Design review of a minibinder against a Bacillota MarR family regulator

A tryptophan, flanked by two tyrosines, marks the binding site on this target, a MarR family transcriptional regulator from Bacillota. The binder is a helical protein of 70 residues. All structures here are models, and the effects on binding are estimates drawn from them, with no experimental test.

Target sequence: MAEKQLEVLLRQFKELTRVYRDAVSHSGVSENVFWIWYSLILFDDEYSQQDLSNTWSLAKQTVNNIITQMVHNHYVILELVPDSRNRKIIRLTDRGRQYGASIVKPIFEAEKRVLQRIDPGELVACTTALTKFTSILKEEIDEG

Starting binder: SNPPYGGVSFLYILITLQKAQTLKTKEEQERMIRRLDRDIKYYEEEGDPNLAETVKLLKEVVEEIFEELN

Backbone model:
């Protein structure tokens, strides 16, 4: 029984990835650039470059290249957080907020409509279980 | 408009949970709790009880994560 549920989970992840990939292909930017914008717009003032690298499994140089271009285009600034250990937070400018929002808005609005139709308890239980599965799987693979 | 810009989504929840597991300082943890509280208040005031309840449940899980980290 549990093995069949794992198969269903993996199949649904493949389908979810396909749906997102197709949607992102219409955004006008590369996937890496899209997901960085997604993160910055969704979680304003919460991300360092290291956080983005960790969240999306992107090489640090890849994130740095993208963020440096965003700084050059006046979309973001980098601010040292007081009392942090050399963390620089990526802060959206008004120009960056307007541009980034236009890129991610179609997907955000679709996601919001979906979530308004799903039971909150079921949704949070699903995402919590997925997070635990991911953490435990990583530990088991690293030990193997 | 809504805070956060773009609203609550499936990925919003997943990314929030993943990020919570990495927040080692009290300031980082308090910042996330303040964001979640802001989002709850926003959806309560906008009359969107499903999204408000979703963020309330998310906050409870985040608080459990922080207890384990501390």
């Amino acid at each position: 029984m549990a093995e069949k549920q794992l198969e269903v989970l993996l199949r649904q992840f493949k389908e979810l990835t396909r749906v997102y990939r197709d949607a992102v292909s219409h955004s006008g930017v590369s996937e890496n650039v899209f997901w960085i914008w997604y993160s910055l717009i969704l979680f304003d003032d919460e991300y360092s470059q290291q956080d983005l690298s960790n969240t999306w499994s992107l090489a640090k140089q890849t994130v740095n290249n993208i963020i440096t271009q965003m700084v050059h285009n006046h979309y973001v600034i980098l601010e040292l957080v007081p009392d942090s250990r050399n963390r620089k937070i990526i802060r959206l400018t008004d120009r960056g907020r307007q541009y980034g929002a236009s890129i991610v808005k179609p997907i955000f609005e679709a996601e919001k409509r979906v979530l308004q139709r799903i039971d909150p308890g079921e949704l949070v239980a699903c995402t919590t279980a997925l997070t635990k599965f991911t953490s435990i799987l990583k530990e088991e693979i690293d030990e193997g | 408009s809504n805070p956060p810009y773009g609203g609550v989504s499936f990925l919003y929840i997943l990314i929030t949970l993943q990020k919570a597991q990495t927040l080692k300082t009290k300031e980082e943890q308090e910042r996330m709790i303040r964001r979640l509280d802001r989002d709850i208040k926003y959806y309560e005031e906008e009359g969107d009880p499903n999204l408000a309840e979703t963020v309330k449940l998310l906050k409870e899980v985040v608080e459990e994560i922080f207890e384990e980290l501390n």

In the starting model, the binder's first helix places Leu11 against the target's Tyr20, Trp35 and Tyr38. One side of this helix follows the target's Leu123, Thr127 and Thr131, while the other faces its Phe43 and Glu46. The binder's opening loop reaches target Ile41 and Ala101, and its third helix lies over target Pro120. Mutations are always in the binder, and each mutant is compared with the parent, the best design up to that point.

1. Think of R35M as a neutral mutation for predicted binding. Arg35, in the binder's second helix, lies against target Phe43 and forms a salt bridge with target Glu46. Methionine has no charge to offer and makes no lasting contact. The bridge therefore seems dispensable, as exposed ion pairs often are. The starting design remains the parent.

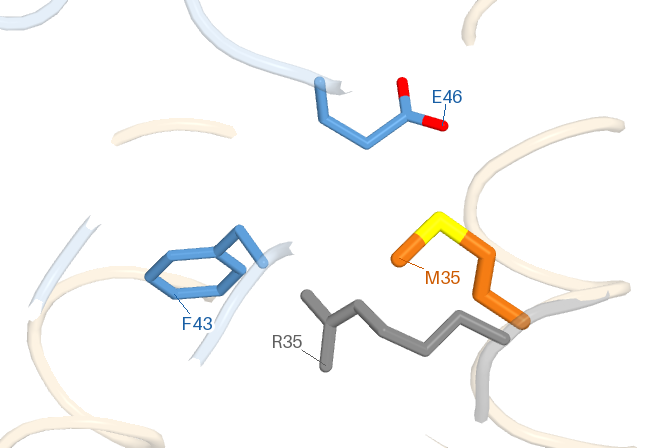
R35M beside target Phe43 and Glu46, with the old side chain in gray, the new one in orange and target residues in blue. In every panel, a dashed line is a polar contact in that particular model; a bond that most other predictions lack is treated as absent in the text.

2. With K19E+E53P, the binder is predicted to grip the target worse. In the parent, Lys19 hydrogen-bonds to the backbone of target Glu46, and Glu53 rests on target Pro120. The mutant cannot be placed on the target with confidence. Glutamate may be repelled by the acidic patch, and proline may distort the third helix; either could be responsible.

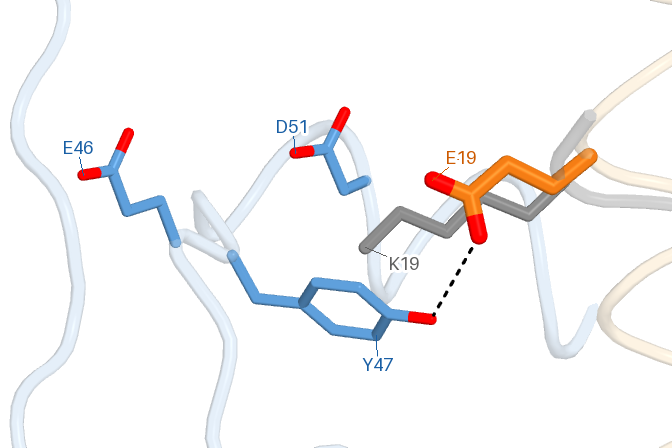
K19E with target Glu46, Tyr47 and Asp51.

3. Carrying Y12M+K19R, the binder is essentially unchanged in predicted binding. Met12, in the first helix, covers target Leu42 and Phe43 as the tyrosine does, suggesting that a ring is unnecessary there. Arg19 trades lysine's hydrogen bond to the target's Glu46 backbone for contact with its Tyr47. Neither mutation is kept.

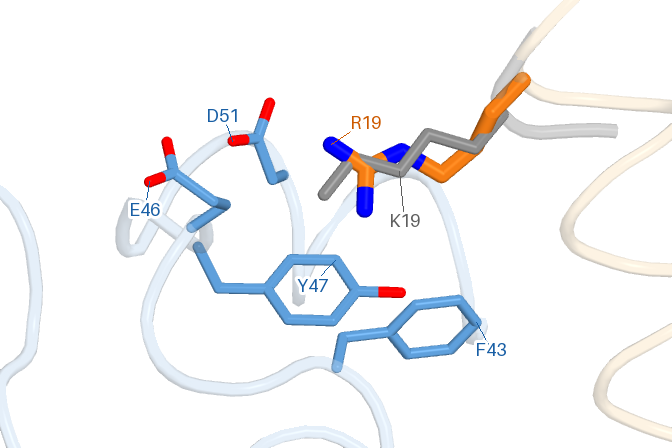
K19R with target Phe43, Glu46, Tyr47 and Asp51.

4. R35N+L57I counts as a neutral change in the predictions. Binder Asn35 gives up the target's Phe43 and Glu46 and hydrogen-bonds to its Asp45 instead. Ile57, in the third helix, meets target Pro120 and Val124 just as leucine does. A salt bridge also appears between binder Asp48 and target Lys112, but the reshuffled polar contacts bring no evident net gain.

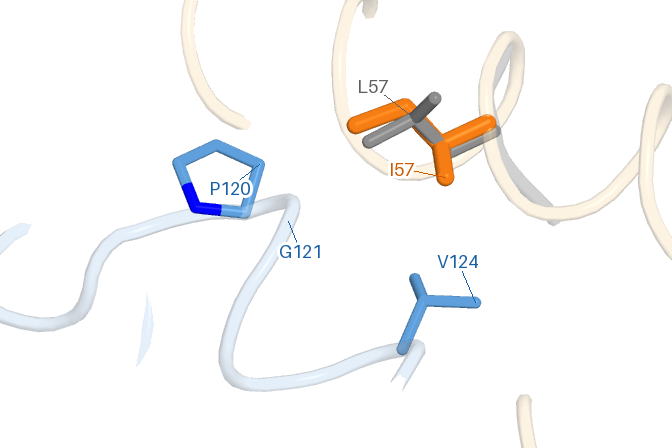
L57I with target Pro120, Gly121 and Val124.

5. With R31L+R35V, the modeled grip on the target is about the same. The binder's Arg31 only grazes target Glu46, and neither Leu31 nor Val35 holds a steady contact. Binder Leu51 also loses touch with target Lys112. Since both arginines can go together, this face of the second helix appears to contribute little.

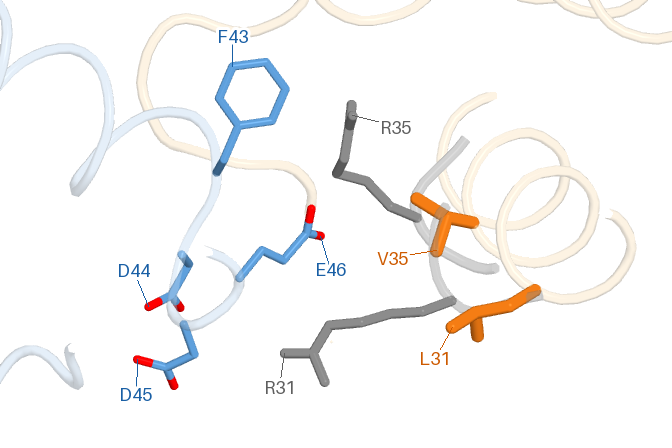
R31L+R35V near target Phe43, Asp44, Asp45 and Glu46.

6. Carrying L17F+L57Y, the binder is impaired in predicted binding relative to the parent. Leu17 of the first helix normally sits on target Thr127 and Thr131, and Leu57 on target Pro120 and Val124. The mutant yields no reliable bound arrangement. Aromatic rings may be too bulky where these helices meet, though the fault cannot be assigned to one of them.

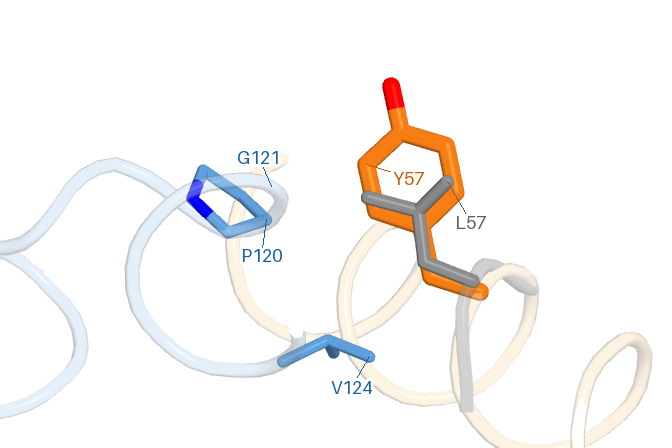
L57Y with target Pro120, Gly121 and Val124.

7. Think of I13L+T54S as neutral for computed binding. Leu13, in the first helix, keeps isoleucine's contacts with target Leu123 and Thr127. Ser54, in the third, still brushes target Pro120 and Val124 but no longer reaches Leu123. Binder Asn50 loses its hydrogen bond to the backbone of target Ile118. This parent seems to absorb these small changes, and it stays in place.

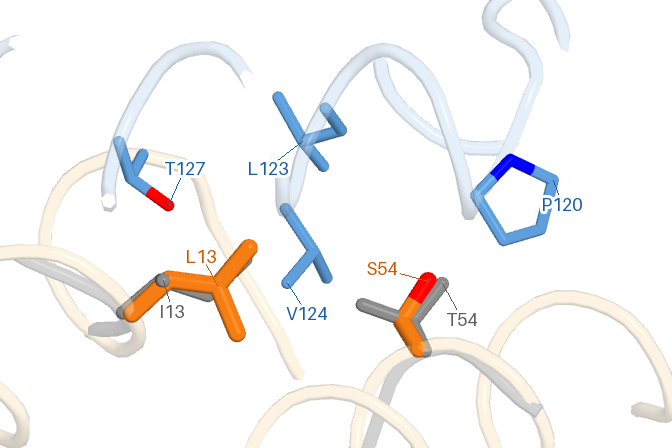
I13L+T54S with target Pro120, Leu123, Val124 and Thr127.

8. With L14I+R35E, the binder is expected to hold the target about equally well. Ile14, in the first helix, retains leucine's packing on target Thr127 and Leu130, and binder Phe10 now reaches Leu130 too. Binder Asn50 again loses its backbone hydrogen bond. Glu35 has no steady partner, so even a charge reversal appears tolerable there, perhaps because the side chain can turn toward solvent.

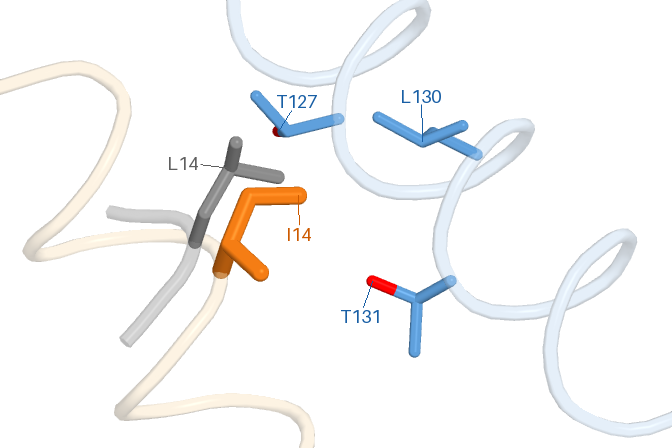
L14I with target Thr127, Leu130 and Thr131.

9. Carrying L17R+R35Y, the binder is level with the parent in predicted binding. Arg17 shifts from leucine's packing on target Thr127 and Thr131 to both packing and hydrogen bonding with Thr128 and Thr131. Tyr35 replaces the salt bridge to target Glu46 with a hydrogen bond. Elsewhere, binder Phe10 touches target Cys126, and binder Lys19 nears the like-charged target Arg87. Gains and losses may cancel.

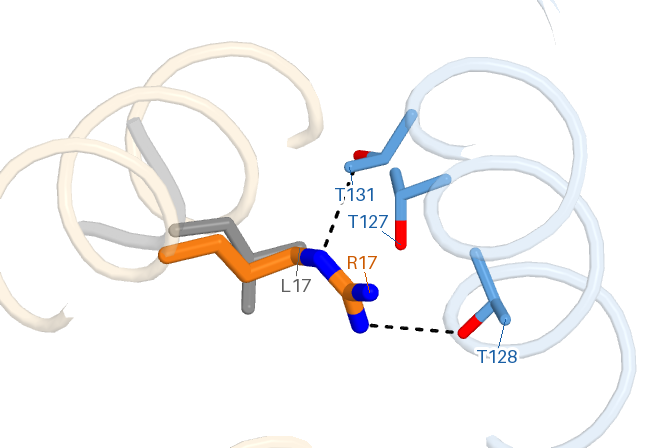
L17R with target Thr127, Thr128 and Thr131.

10. Think of L11D+K19E as a downgrade to predicted binding. The parent's Leu11 nestles among target Tyr20, Trp35 and Tyr38, and its Lys19 bonds to the target's Glu46 backbone. No dependable complex emerges for the mutant. Burying aspartate among aromatic rings, near target Glu111, is probably costly, but K19E also features in mutant 2 and could be enough alone.

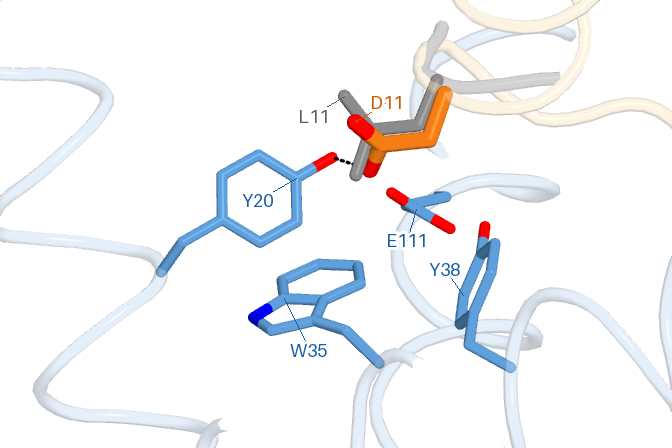
L11D with target Tyr20, Trp35, Tyr38 and Glu111.

11. With K19R+N50H, the binder is predicted to grip the target far better. Arg19 keeps the hydrogen bond to the target's Glu46 backbone and adds packing on its Tyr47. At the start of the third helix, His50 preserves asparagine's contacts with target Pro120 and the Ile118 backbone, while also bonding to the Leu115 backbone and lying against Gln116. Its ring seems well suited to capping the end of that target helix. Mutant 3 hints that K19R is insufficient by itself, but neither mutation is tested alone. Both are carried forward in the new parent.

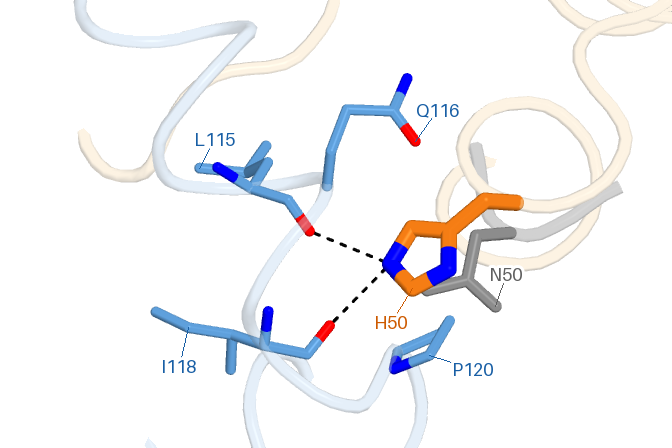
N50H with target Leu115, Gln116, Ile118 and Pro120.

12. Carrying R19K+T54S, the binder is severely impaired in predicted binding. Lys19 retains the bond to the target's Glu46 backbone and pairs with its Asp51, but leaves Tyr47 and approaches the positive Arg87. Ser54 loses threonine's light touch on target Leu123. Arginine's flat guanidinium group may suit the tyrosine better than lysine's amine, although the serine could share the cost.

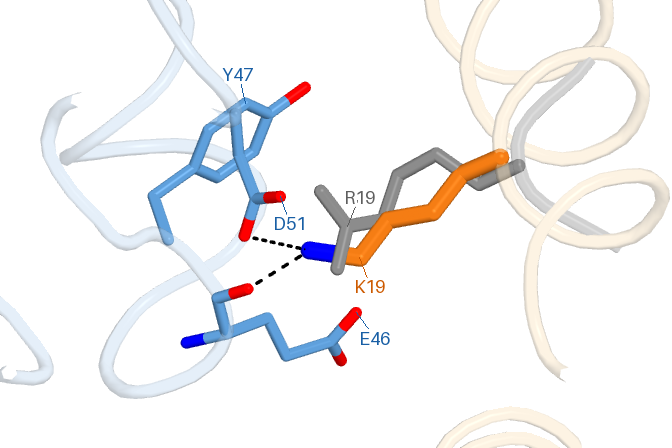
R19K with target Glu46, Tyr47 and Asp51.

13. I13L+T54S, now made on the new parent, is a downgrade to predicted binding. Leu13 still meets target Leu123 and Thr127, and Ser54 keeps threonine's faint contacts. The visible loss is remote, as binder Arg19 leaves target Tyr47, and the local contacts do not explain it. The same pair is neutral in mutant 7, so tolerance appears to depend on the parent.

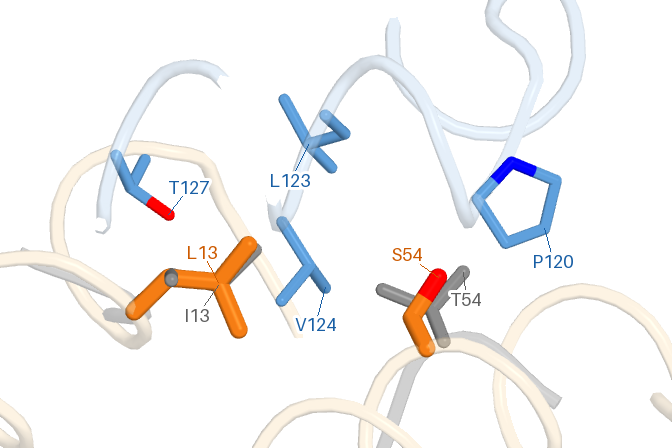
I13L+T54S with target Pro120, Leu123, Val124 and Thr127.

14. With Y5W+Y12G, the modeled grip on the target is better. In the opening loop, Trp5 keeps tyrosine's contacts with target Ile41, Ala101 and Phe108 and extends to Lys105. Gly12 gives up most of the packing on target Leu42 and Phe43. Binder Leu51 gains target Gln116, while binder Glu27 nears the like-charged target Asp83. The larger indole may fill its hydrophobic patch more fully, or removing Tyr12 may let the helix settle. The two effects cannot be separated, and both mutations pass into the parent.

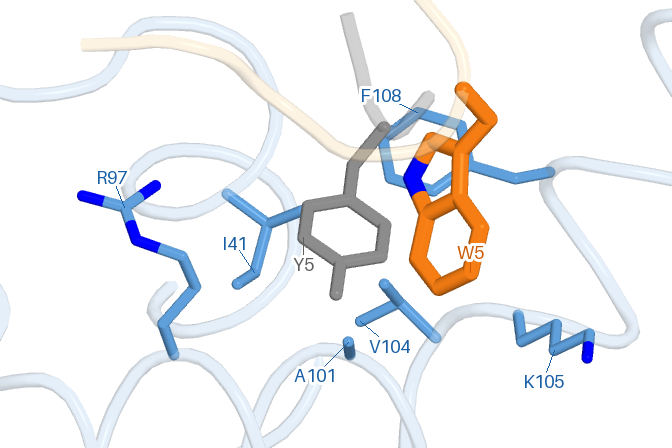
Y5W with target Ile41, Ala101, Val104, Lys105 and Phe108.

15. Carrying L11Q, the binder is improved in predicted binding, and here the credit belongs to one mutation. Gln11 preserves leucine's packing on target Tyr20, Trp35 and Tyr38 and the main-chain hydrogen bond to target Glu111, and it now packs against Glu111 too. Binder Phe10 gains target Tyr20 and Glu111, and binder Gln21 bonds to target Ser135. Binder Val8 leaves target Leu115, and the Glu27 approach to target Asp83 disappears. A neutral amide plausibly suits this aromatic but partly polar pocket without the charge of the aspartate in mutant 10. This mutant becomes the parent.

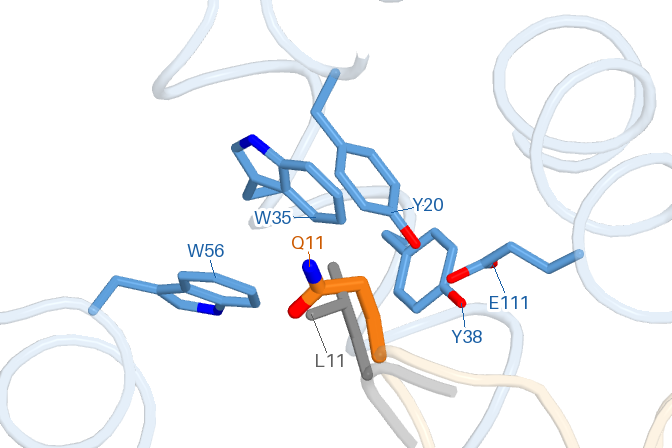
L11Q with target Tyr20, Trp35, Tyr38, Trp56 and Glu111.

16. Think of L17K+Y43F as a major downgrade to predicted binding. Lys17 hydrogen-bonds to the target's Thr127, Thr128 and Val124 backbone, but loses leucine's packing on Thr131. Binder Gln21 also loses target Ser135. The binder's Phe43, in its second helix, skims target Lys112 much as the tyrosine does. The new bonds may not repay the lost contacts, yet arginine is tolerated at position 17 in mutant 9, so charge alone is an unconvincing explanation. The missing tyrosine hydroxyl could also matter.

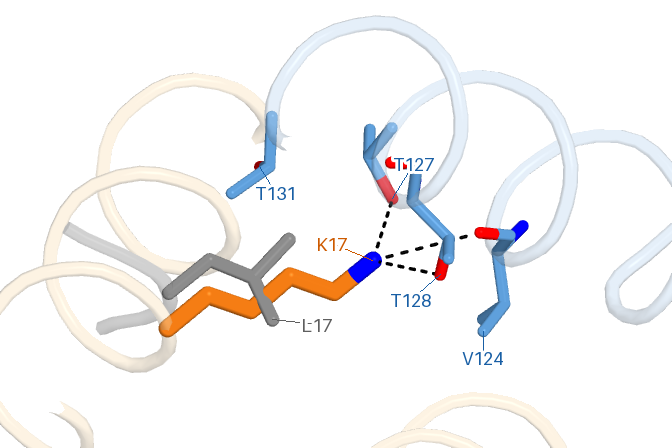
L17K with target Val124, Thr127, Thr128 and Thr131.

17. With R19K+H50Q, the binder is expected to grip the target worse. Lys19 holds on to target Glu46 but loses arginine's salt bridge to Asp51 and its packing on Tyr47. Gln50 reproduces histidine's contacts and adds a bond to the target's Gln116 backbone. Binder Phe10 withdraws from target Tyr20 and Glu111, and binder Ile15 from target Thr55. Together with mutant 12, this points toward the lysine, without clearing the glutamine.

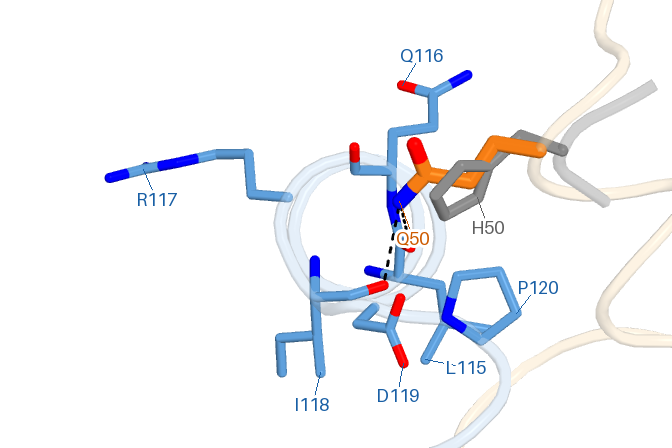
H50Q with target Leu115, Gln116, Ile118 and Pro120.

18. Carrying L17I+E53Y, the binder is greatly impaired in predicted binding. Ile17 meets the same target residues as leucine, Thr127 and Thr131, and Tyr53 rests on target Pro120 as glutamate does. These contacts do not account for the drop. Isoleucine's branching near the backbone or tyrosine's bulk could disturb the fit, but both ideas are conjecture.

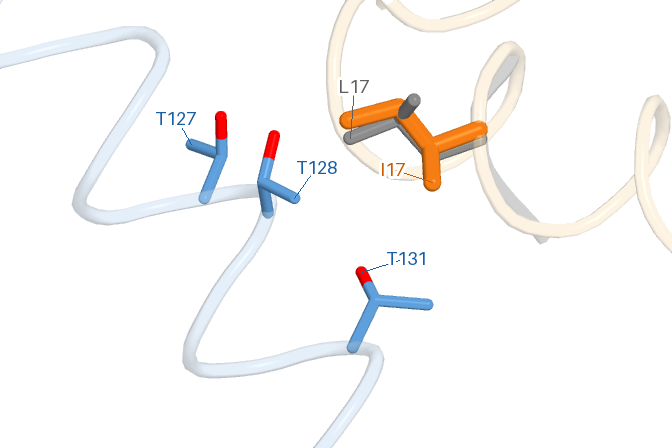
L17I with target Thr127, Thr128 and Thr131.

19. Think of R35F as neutral for predicted binding. Binder Phe35 keeps the packing on target Phe43 and lies against target Glu46 in place of arginine's salt bridge. As with the other substitutions at this position, losing the bridge has little apparent cost. The parent is retained.

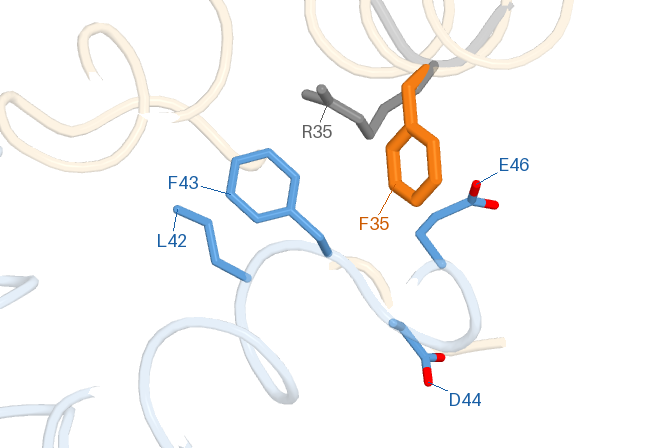
R35F with target Leu42, Phe43, Asp44 and Glu46.

The best design overall is mutant 15, which carries Y5W+L11Q+Y12G+K19R+N50H. It is predicted to bind far better than the starting design, and its interface is modeled with confidence.

Final binder: SNPPWGGVSFQGILITLQRAQTLKTKEEQERMIRRLDRDIKYYEEEGDPHLAETVKLLKEVVEEIFEELN

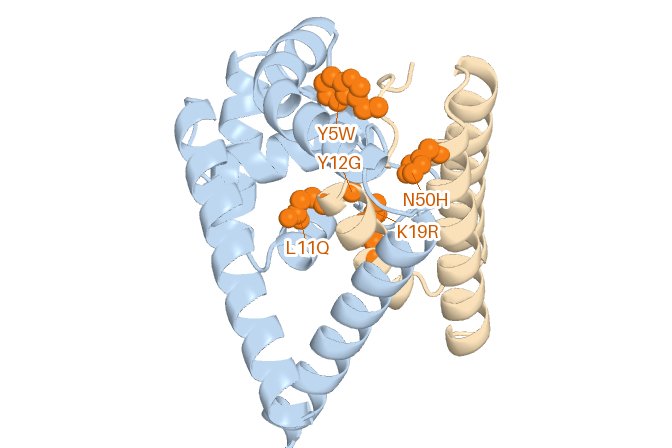
The whole final complex, with the target in pale blue, the binder in pale orange and side chains that differ from the start as orange spheres.

For this target, the predictions favor a neutral amide at binder position 11, among the target's Tyr20, Trp35, Tyr38 and Glu111; this is the only gain traced to a single mutation. They favor Arg19 at the target's Glu46, Tyr47 and Asp51, together with His50 at the exposed target backbone of Leu115 and Ile118. They also favor Trp5 on the target patch from Ile41 to Phe108, in combination with Gly12. Between these anchors, the models support keeping the binder's hydrophobic Phe10, Ile13, Leu14, Leu17 and Leu57 along the target helix that runs from Pro120 to Thr131.

The predictions count against acidic residues at binder positions 11 and 19, a return to Lys19, aromatic rings at 17 and 57, lysine or isoleucine at 17, and proline or tyrosine at 53. Ser54 also looks risky once Arg19 and His50 are present. Each of these warnings comes from paired mutations and is provisional. Binder position 35 accepts widely different side chains with no predicted gain, and added hydrogen bonds alone are a poor guide: the favored designs combine them with close packing on the target.